Biochemist: The target is dynein light chain roadblock: MVDVDETIKRIQSQKGVLGVLIMDVCGRPIRSTFDDESTAQYADRLHELCEKSRNVVKDLDQTNDLSFLRMRTKNNEIIIAPDRDYLIAVVSNKST

The starting minibinder is: NRIEELPSPGNATEEENKEFVDKMTRLLIEENLELVDALFVLMGADTPENPTIDIEVESKKGKTYRFRLVRD

Predicted complex (target, then binder):
Amino acid sequence: MVDVDETIKRIQSQKGVLGVLIMDVCGRPIRSTFDDESTAQYADRLHELCEKSRNVVKDLDQTNDLSFLRMRTKNNEIIIAPDRDYLIAVVSNKST
Amino acid sequence: NRIEELPSPGNATEEENKEFVDKMTRLLIEENLELVDALFVLMGADTPENPTIDIEVESKKGKTYRFRLVRD
């Protein structure tokens, strides 16, 4: 059983991390360090992107699976990774 | 909005990366442009200085696929 509060604390303590969102397999927020409006937007949109990406990976090779997504702009980064029955999204500043 | 193919540094062939990008273009640009617009807002890429989002998809078998969302 995963202790999500300890996981969030560990991730949030890393330099540059703006926040952490943990979702279930349906994209519903379980824990979030963001306000409610941001949480809803992140959860819905990131889950949808993740599922579409996972489906294409498996369409190309049914024995493969998604490990993680990384989204990068000049200033920001979001990493989205499945972890057991959860989906974890980490939003960071892309400093230095 | 459009998708540009990016070179993949992983084990994916050029043909595999193109096929991945073609499928993602259909799912995102052709079928769900609202999602793409929302991603630009979420990433803070709705400004002139930062009009692109680079996306990297890592798979468990080590193939990496890369593409870029470009705001028009």

Structural biologist: All the structures and outcomes here are computed, with each sequence change judged from a predicted interface rather than measured.

Biochemist: What do E19I, L35I and S59K do to the binder?

Structural biologist: Predicted binding is essentially unchanged, so the starting design remains the parent sequence. In the binder's first helix, Ile19 only grazes the target's Leu60. In its second, Ile35 keeps the target's Glu48 but loses Arg45 and Lys52. On the second strand, Lys59 trades serine's hydrogen bond to the target's Asn64 for contact with Val57 and Asn64.

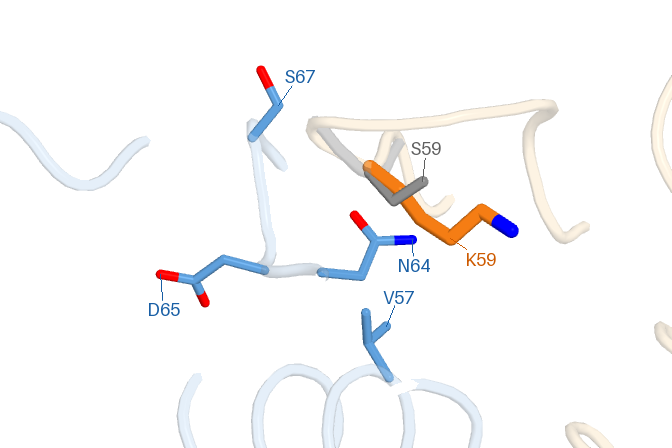
S59K near target Val57 and Asn64, with the old side chain gray, the new one orange and target residues blue. The close-ups each come from a single predicted structure, whose polar contacts are dashed; the description keeps to bonds found in a majority of the models.

Biochemist: And K23R, D54E and S59T?

Structural biologist: They are predicted to be harmless, but are not kept. Each preserves its polar interaction: Arg23 forms the same salt bridge to the target's Asp59, Glu54 pairs backbone to backbone with the target's Arg72, and Thr59's hydroxyl still suits a hydrogen bond to the target's Asn64.

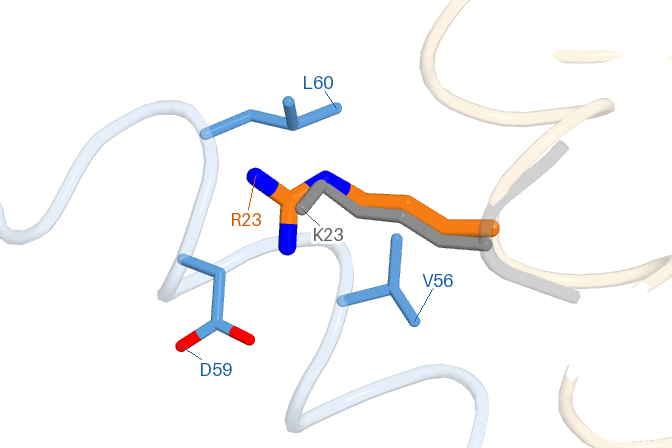
K23R with target Val56, Asp59 and Leu60.

Biochemist: What about L35A with I53S?

Structural biologist: That pair is predicted to diminish binding and is dropped. Leu35 spans the target's Arg45, Glu48 and Lys52, whereas alanine reaches only Arg45. On the second strand, Ser53 gives up isoleucine's contact with the target's Met71 and only brushes Thr73. Lost nonpolar surface is a plausible cause, at either site.

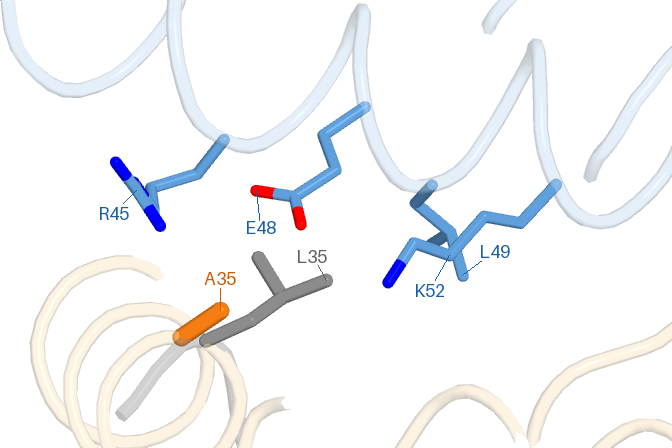
L35A with target Arg45, Glu48, Leu49 and Lys52.

Biochemist: How do E16D and L28E fare in the first helix?

Structural biologist: Predicted affinity falls, so the parent sequence stands. Position 16 grazes the target's Leu60 either way. Leu28 lightly touches the target's Leu49 and Lys52, while Glu28 makes no lasting contact. A charge may suit that partly greasy spot poorly, even though the binder's Glu31 gains a salt bridge to Lys52.

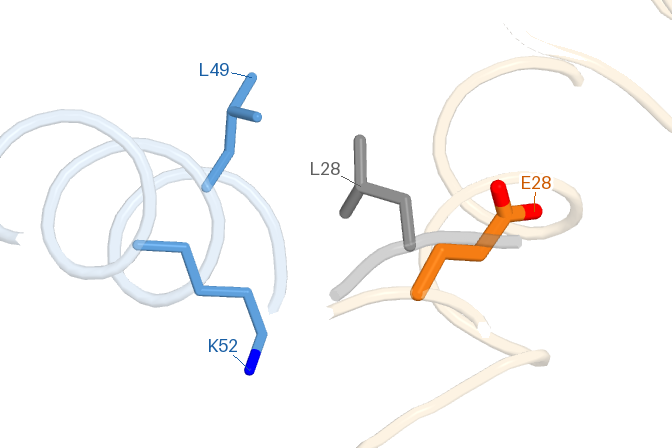
L28E with target Leu49 and Lys52.

Biochemist: Suppose the step is I53A, I55V and K60R.

Structural biologist: Predicted binding holds level, and none is retained. Ala53 still touches the target's Met71, and neighboring Val55 settles against Leu69 and Met71, so smaller nonpolar residues seem acceptable on this strand. In the following loop, Arg60 loses the target's Leu66 but preserves the backbone hydrogen bonds to Asn64 and Asp65.

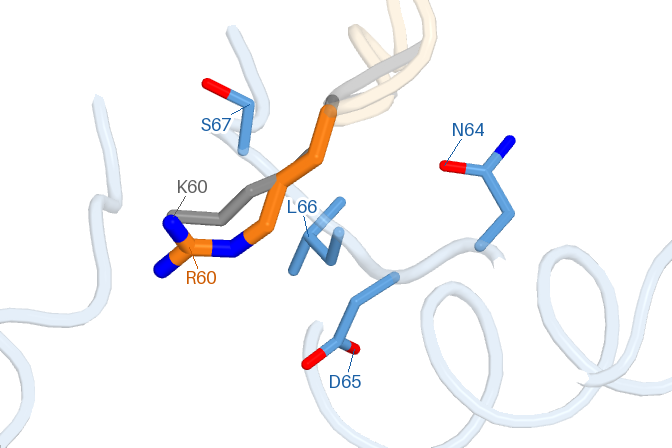
K60R with target Asn64, Asp65, Leu66 and Ser67.

Biochemist: What happens with E19W, M43W and T52Y?

Structural biologist: Predicted affinity hardly moves, and the parent sequence stays. Met43, in the second helix, lies against the target's Met71 to Thr73 and Asn76 to Ile78. Tryptophan keeps Met71 and Ile78 and otherwise turns to Tyr42 and Leu46, perhaps an even exchange. Trp19 adds the target's Asp59 as the binder's Lys23 loses its salt bridge there, and Tyr52 only skims the target.

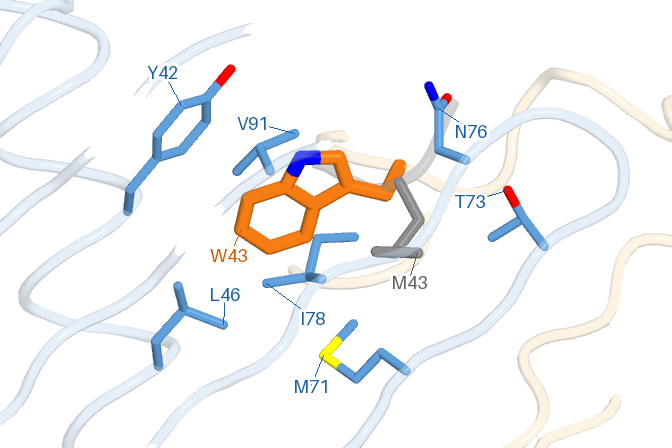
M43W with target Tyr42, Leu46, Met71 and Ile78.

Biochemist: And K23W, K60Y and K61T?

Structural biologist: These are predicted to be harmless, and are left behind. Trp23 touches the target's Asp59 without a salt bridge, and Tyr60 reproduces lysine's contacts. Thr61, in the same loop, loses the salt bridge to the target's Asp61 but hydrogen-bonds to Asn64. Neither salt bridge looks essential.

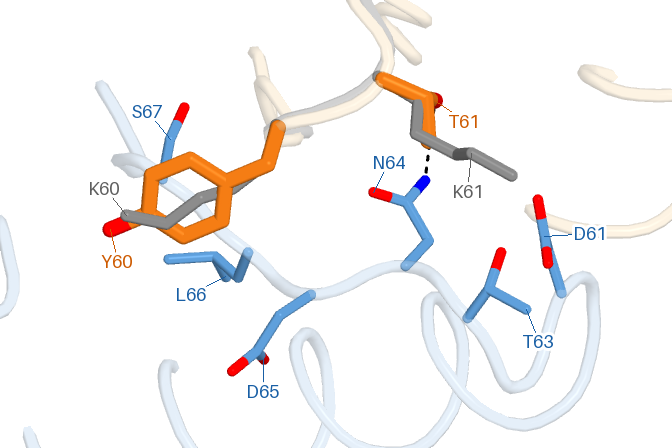
K60Y and K61T with target Asp61 and Thr63 to Ser67.

Biochemist: What does A38W with K61E give?

Structural biologist: Predicted binding is about the same, so neither is kept. Ala38, in the second helix, touches only the target's Arg45. Tryptophan adds Gln41, Tyr42 and Leu46, with a hydrogen bond to Gln41. Glu61 loses the target's Asp61 and Thr63 while holding Asn64. Gains and losses may cancel, or both may matter little.

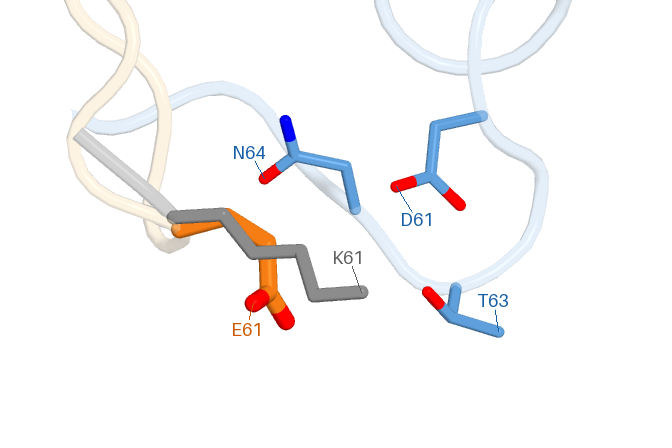
K61E with target Asp61, Thr63 and Asn64.

Biochemist: How about E19Y, M24L and S59I?

Structural biologist: Together they are predicted to weaken binding and are discarded. In the first helix, Tyr19 adds the target's Asp59, while Leu24 leaves methionine's place against Ser53 and Val56 for Lys52. Ile59 cannot hydrogen-bond to the target's Asn64 through its side chain, but Lys59 lost that bond too with no predicted cost. I suspect position 24, though it isn't isolated.

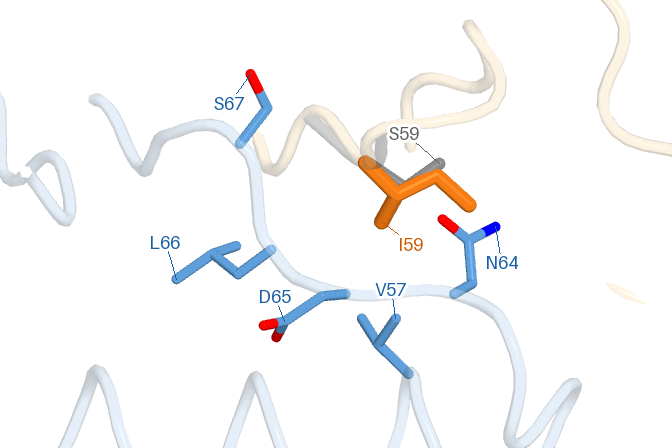
S59I near target Val57 and Asn64.

Biochemist: What follows from N32D and P48E?

Structural biologist: Predicted binding is stronger, and both enter the parent sequence. Asn32, in the loop between the helices, hydrogen-bonds to the target's Glu48. Aspartate instead forms a salt bridge with Lys52, which may outweigh sitting near Glu48's like charge. The binder's Leu28 also closes on that lysine. The binder's new Glu48, in another loop, only brushes the target's Asn75, but could share the credit.

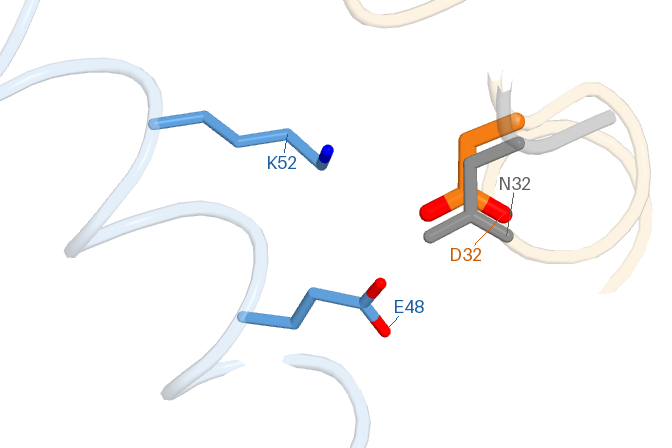
N32D with target Glu48 and Lys52.

Biochemist: And R26K with K61D?

Structural biologist: Predicted affinity is unchanged, so they are not adopted. Position 26 has no lasting target contact either way. The binder's Asp61 replaces a salt bridge to the target's Asp61 with a like-charge approach, but gains a hydrogen bond to Asn64 that may compensate.

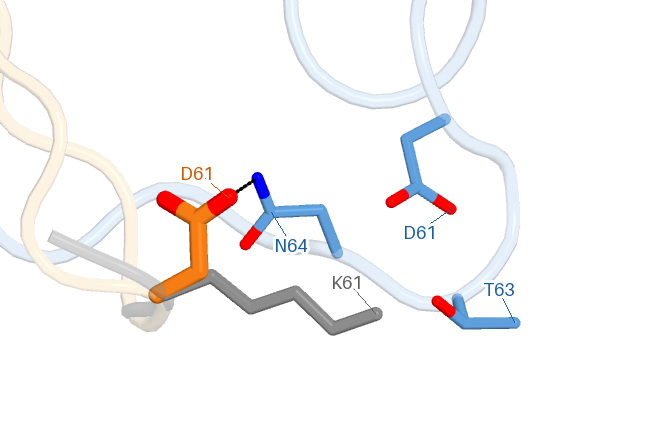
K61D with target Asp61, Thr63 and Asn64.

Biochemist: What do M24H, I53D and K60F do?

Structural biologist: Predicted binding is far weaker, and all are dropped. Phe60 retains lysine's contacts. His24 still meets the target's Ser53 and Val56 and hydrogen-bonds to Ser53, though nearby binder residues shift, with Leu27 and Leu35 losing the target's Lys52. The binder's Asp53 loses the target's Met71. Placing a charge beside that methionine could be costly, but His24 may contribute too.

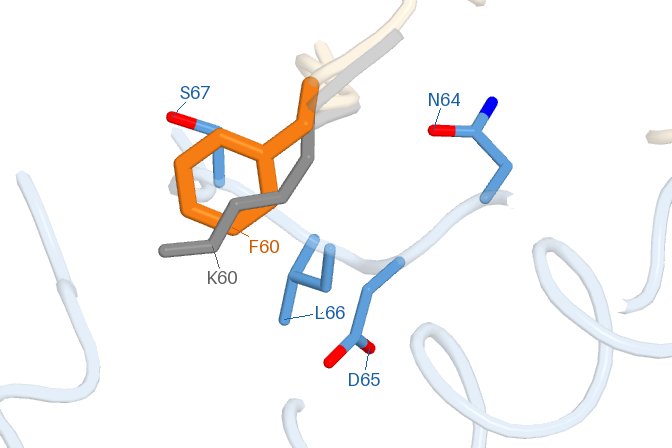
K60F with target Asn64, Asp65, Leu66 and Ser67.

Biochemist: What if K61D comes with P9G and R71A?

Structural biologist: That combination is predicted to boost binding, and all three carry forward. The contacts don't explain it. The binder's loop positions 9 and 71 have no lasting hold on the target before or after, and its Asp61 makes the same exchange that accompanied no predicted change earlier.

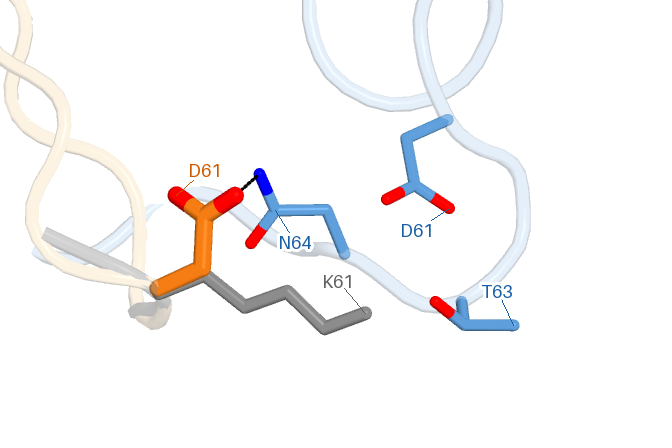
K61D beside target Asp61, Thr63 and Asn64.

Biochemist: How do L27A, A38N and D61K compare?

Structural biologist: Predicted binding stays level, as does the parent sequence. Ala27, in the first helix, still meets the target's Lys52 and adds a backbone hydrogen bond, while Asn38 still meets Arg45. Lys61 restores the salt bridge to the target's Asp61, again suggesting that charge here matters little.

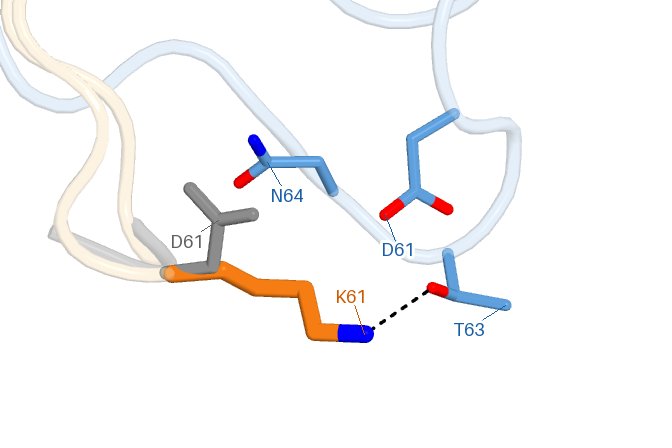
D61K with target Asp61, Thr63 and Asn64.

Biochemist: And D32E with M43R?

Structural biologist: The pair is predicted to be harmful and is set aside. Glu32 keeps its charge but loses the salt bridge to the target's Lys52, so side-chain length may matter. Arg43 retains only the target's Thr73 from methionine's broad patch, and its charge may be unwelcome near Met71 and Ile78. Either could be responsible.

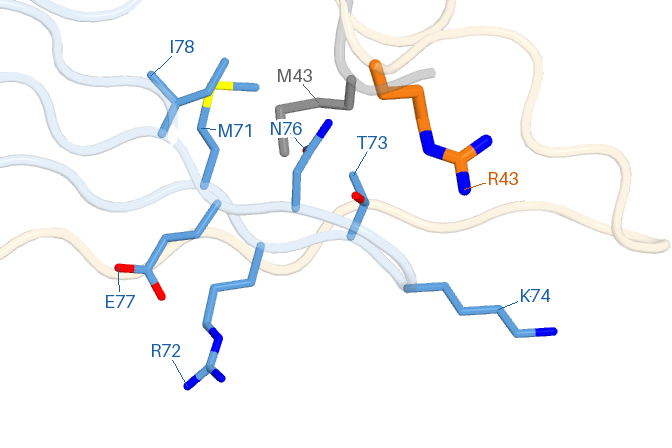
M43R with target Met71 to Lys74 and Asn76 to Ile78.

Biochemist: What comes of F20V, L42I and F67Y?

Structural biologist: Predicted affinity rises, making this the new parent sequence. Val20, in the first helix, keeps the target's Val56 and Leu60. Ile42, in the second, keeps Gln41, Tyr42 and Arg45. Tyr67, on the third strand, just reaches the target's Leu49. The binder's Glu16, Lys23 and Glu56 gain contact with the target's Leu60, Asp59 and Arg70, respectively. Subtle repacking may help, but no single substitution can be credited.

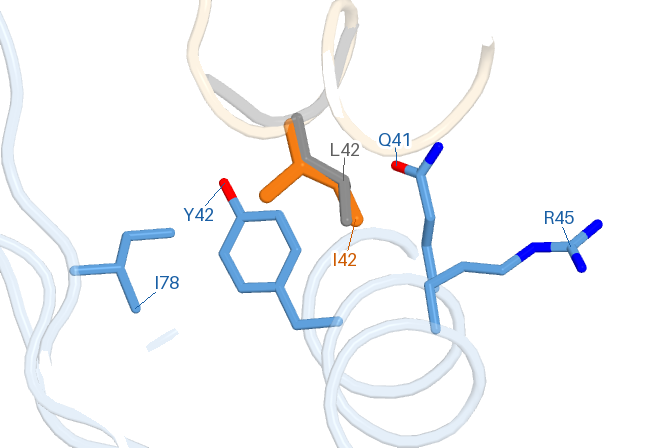
L42I with target Gln41, Tyr42, Arg45 and Ile78.

Biochemist: What about E16W, M24Y and L28W?

Structural biologist: They are predicted to diminish binding and are not kept. Trp16 adds the target's Asp61, Tyr24 adds Asp59 and Leu60, and Trp28 stays against Leu49 and Lys52. However, the binder's Val20 and Lys23 lose the target's Val56, and its Glu19 loses Leu60. The large rings may push the first helix out of place.

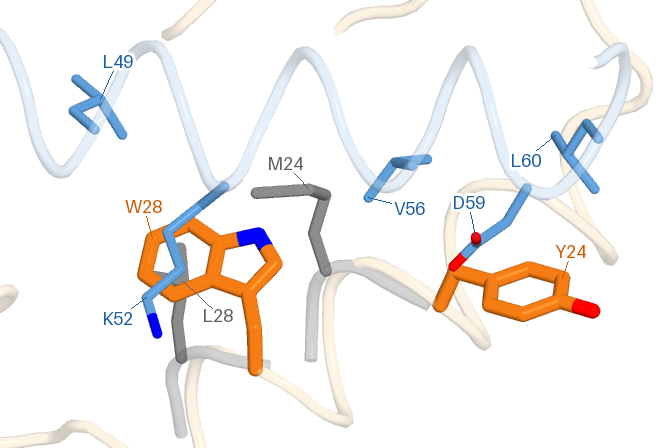
M24Y and L28W with target Leu49, Lys52, Val56, Asp59 and Leu60, the old binder laid onto the new pose.

Biochemist: And M43S with E58S?

Structural biologist: Predicted binding barely changes, and the parent sequence stays. Ser58 preserves the strand's backbone pairing with the target's Ser67 and Phe68. Ser43 sheds methionine's packing but keeps its backbone hydrogen bond to the target's Asn76, while the binder's Ala45 and Glu48 gain the target's Thr73 and Lys74. Methionine's broad contact therefore seems dispensable, so lost packing alone probably doesn't explain the Arg43 step.

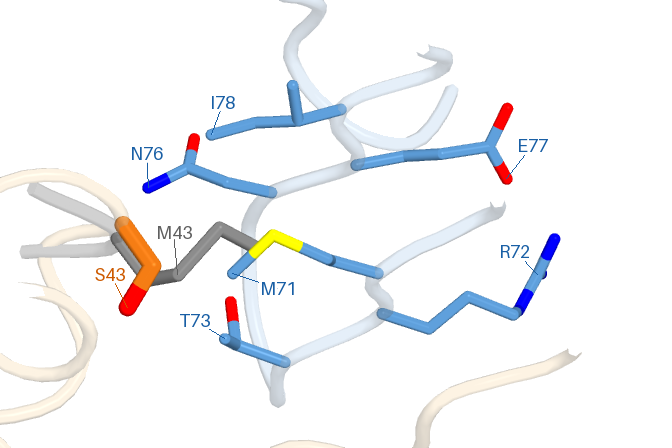
M43S with target Met71 to Thr73 and Asn76 to Ile78.

Biochemist: Which design is best overall?

Structural biologist: The one carrying P9G, F20V, N32D, L42I, P48E, K61D, F67Y and R71A. Its predicted binding is far stronger than the starting design's, and its interface is modelled with confidence.

Its sequence is: NRIEELPSGGNATEEENKEVVDKMTRLLIEEDLELVDALFVIMGADTEENPTIDIEVESKDGKTYRYRLVAD

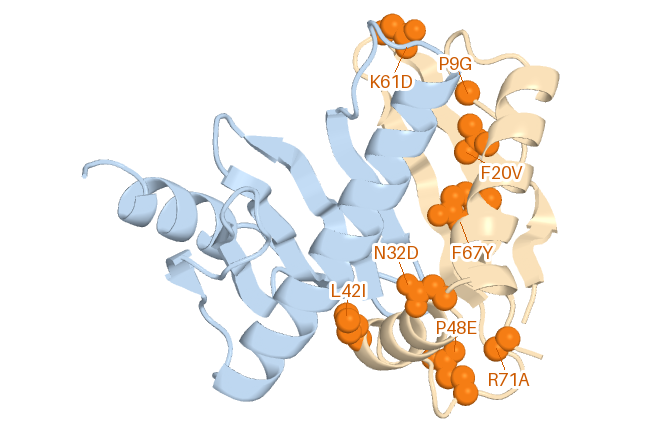
The final complex, with the target pale blue, the binder pale orange and side chains that differ from the start as orange spheres.

Biochemist: So what does this target want from a binder?

Structural biologist: The predictions favor two helices against the target's helical face, plus a strand and loop hydrogen-bonded along its edge from Asn64 to Arg72. Binder positions 54, 56, 58, 60 and 61 make those bonds through the backbone, which probably explains why several accept different side chains, including either charge at 61.

On the helices, the favored design uses moderately sized nonpolar residues. Its Val20 and Met24 cover the target's Val56, Leu28 and Leu39 meet Leu49, and Leu35 and Ile42 lie along Arg45. Every step replacing the binder's Met24 or Leu28 weakens predicted binding, though always alongside other substitutions. A short acidic residue at binder position 32 suits the target's Lys52, and a nonpolar one at 53 suits its Met71. Position 43 accepts methionine, tryptophan or serine.

The predictions argue against charge at binder positions 28 and 53, arginine at 43, glutamate at 32, alanine at 35 and several large rings crowded along the first helix. Each warning is an inference from substitutions made together.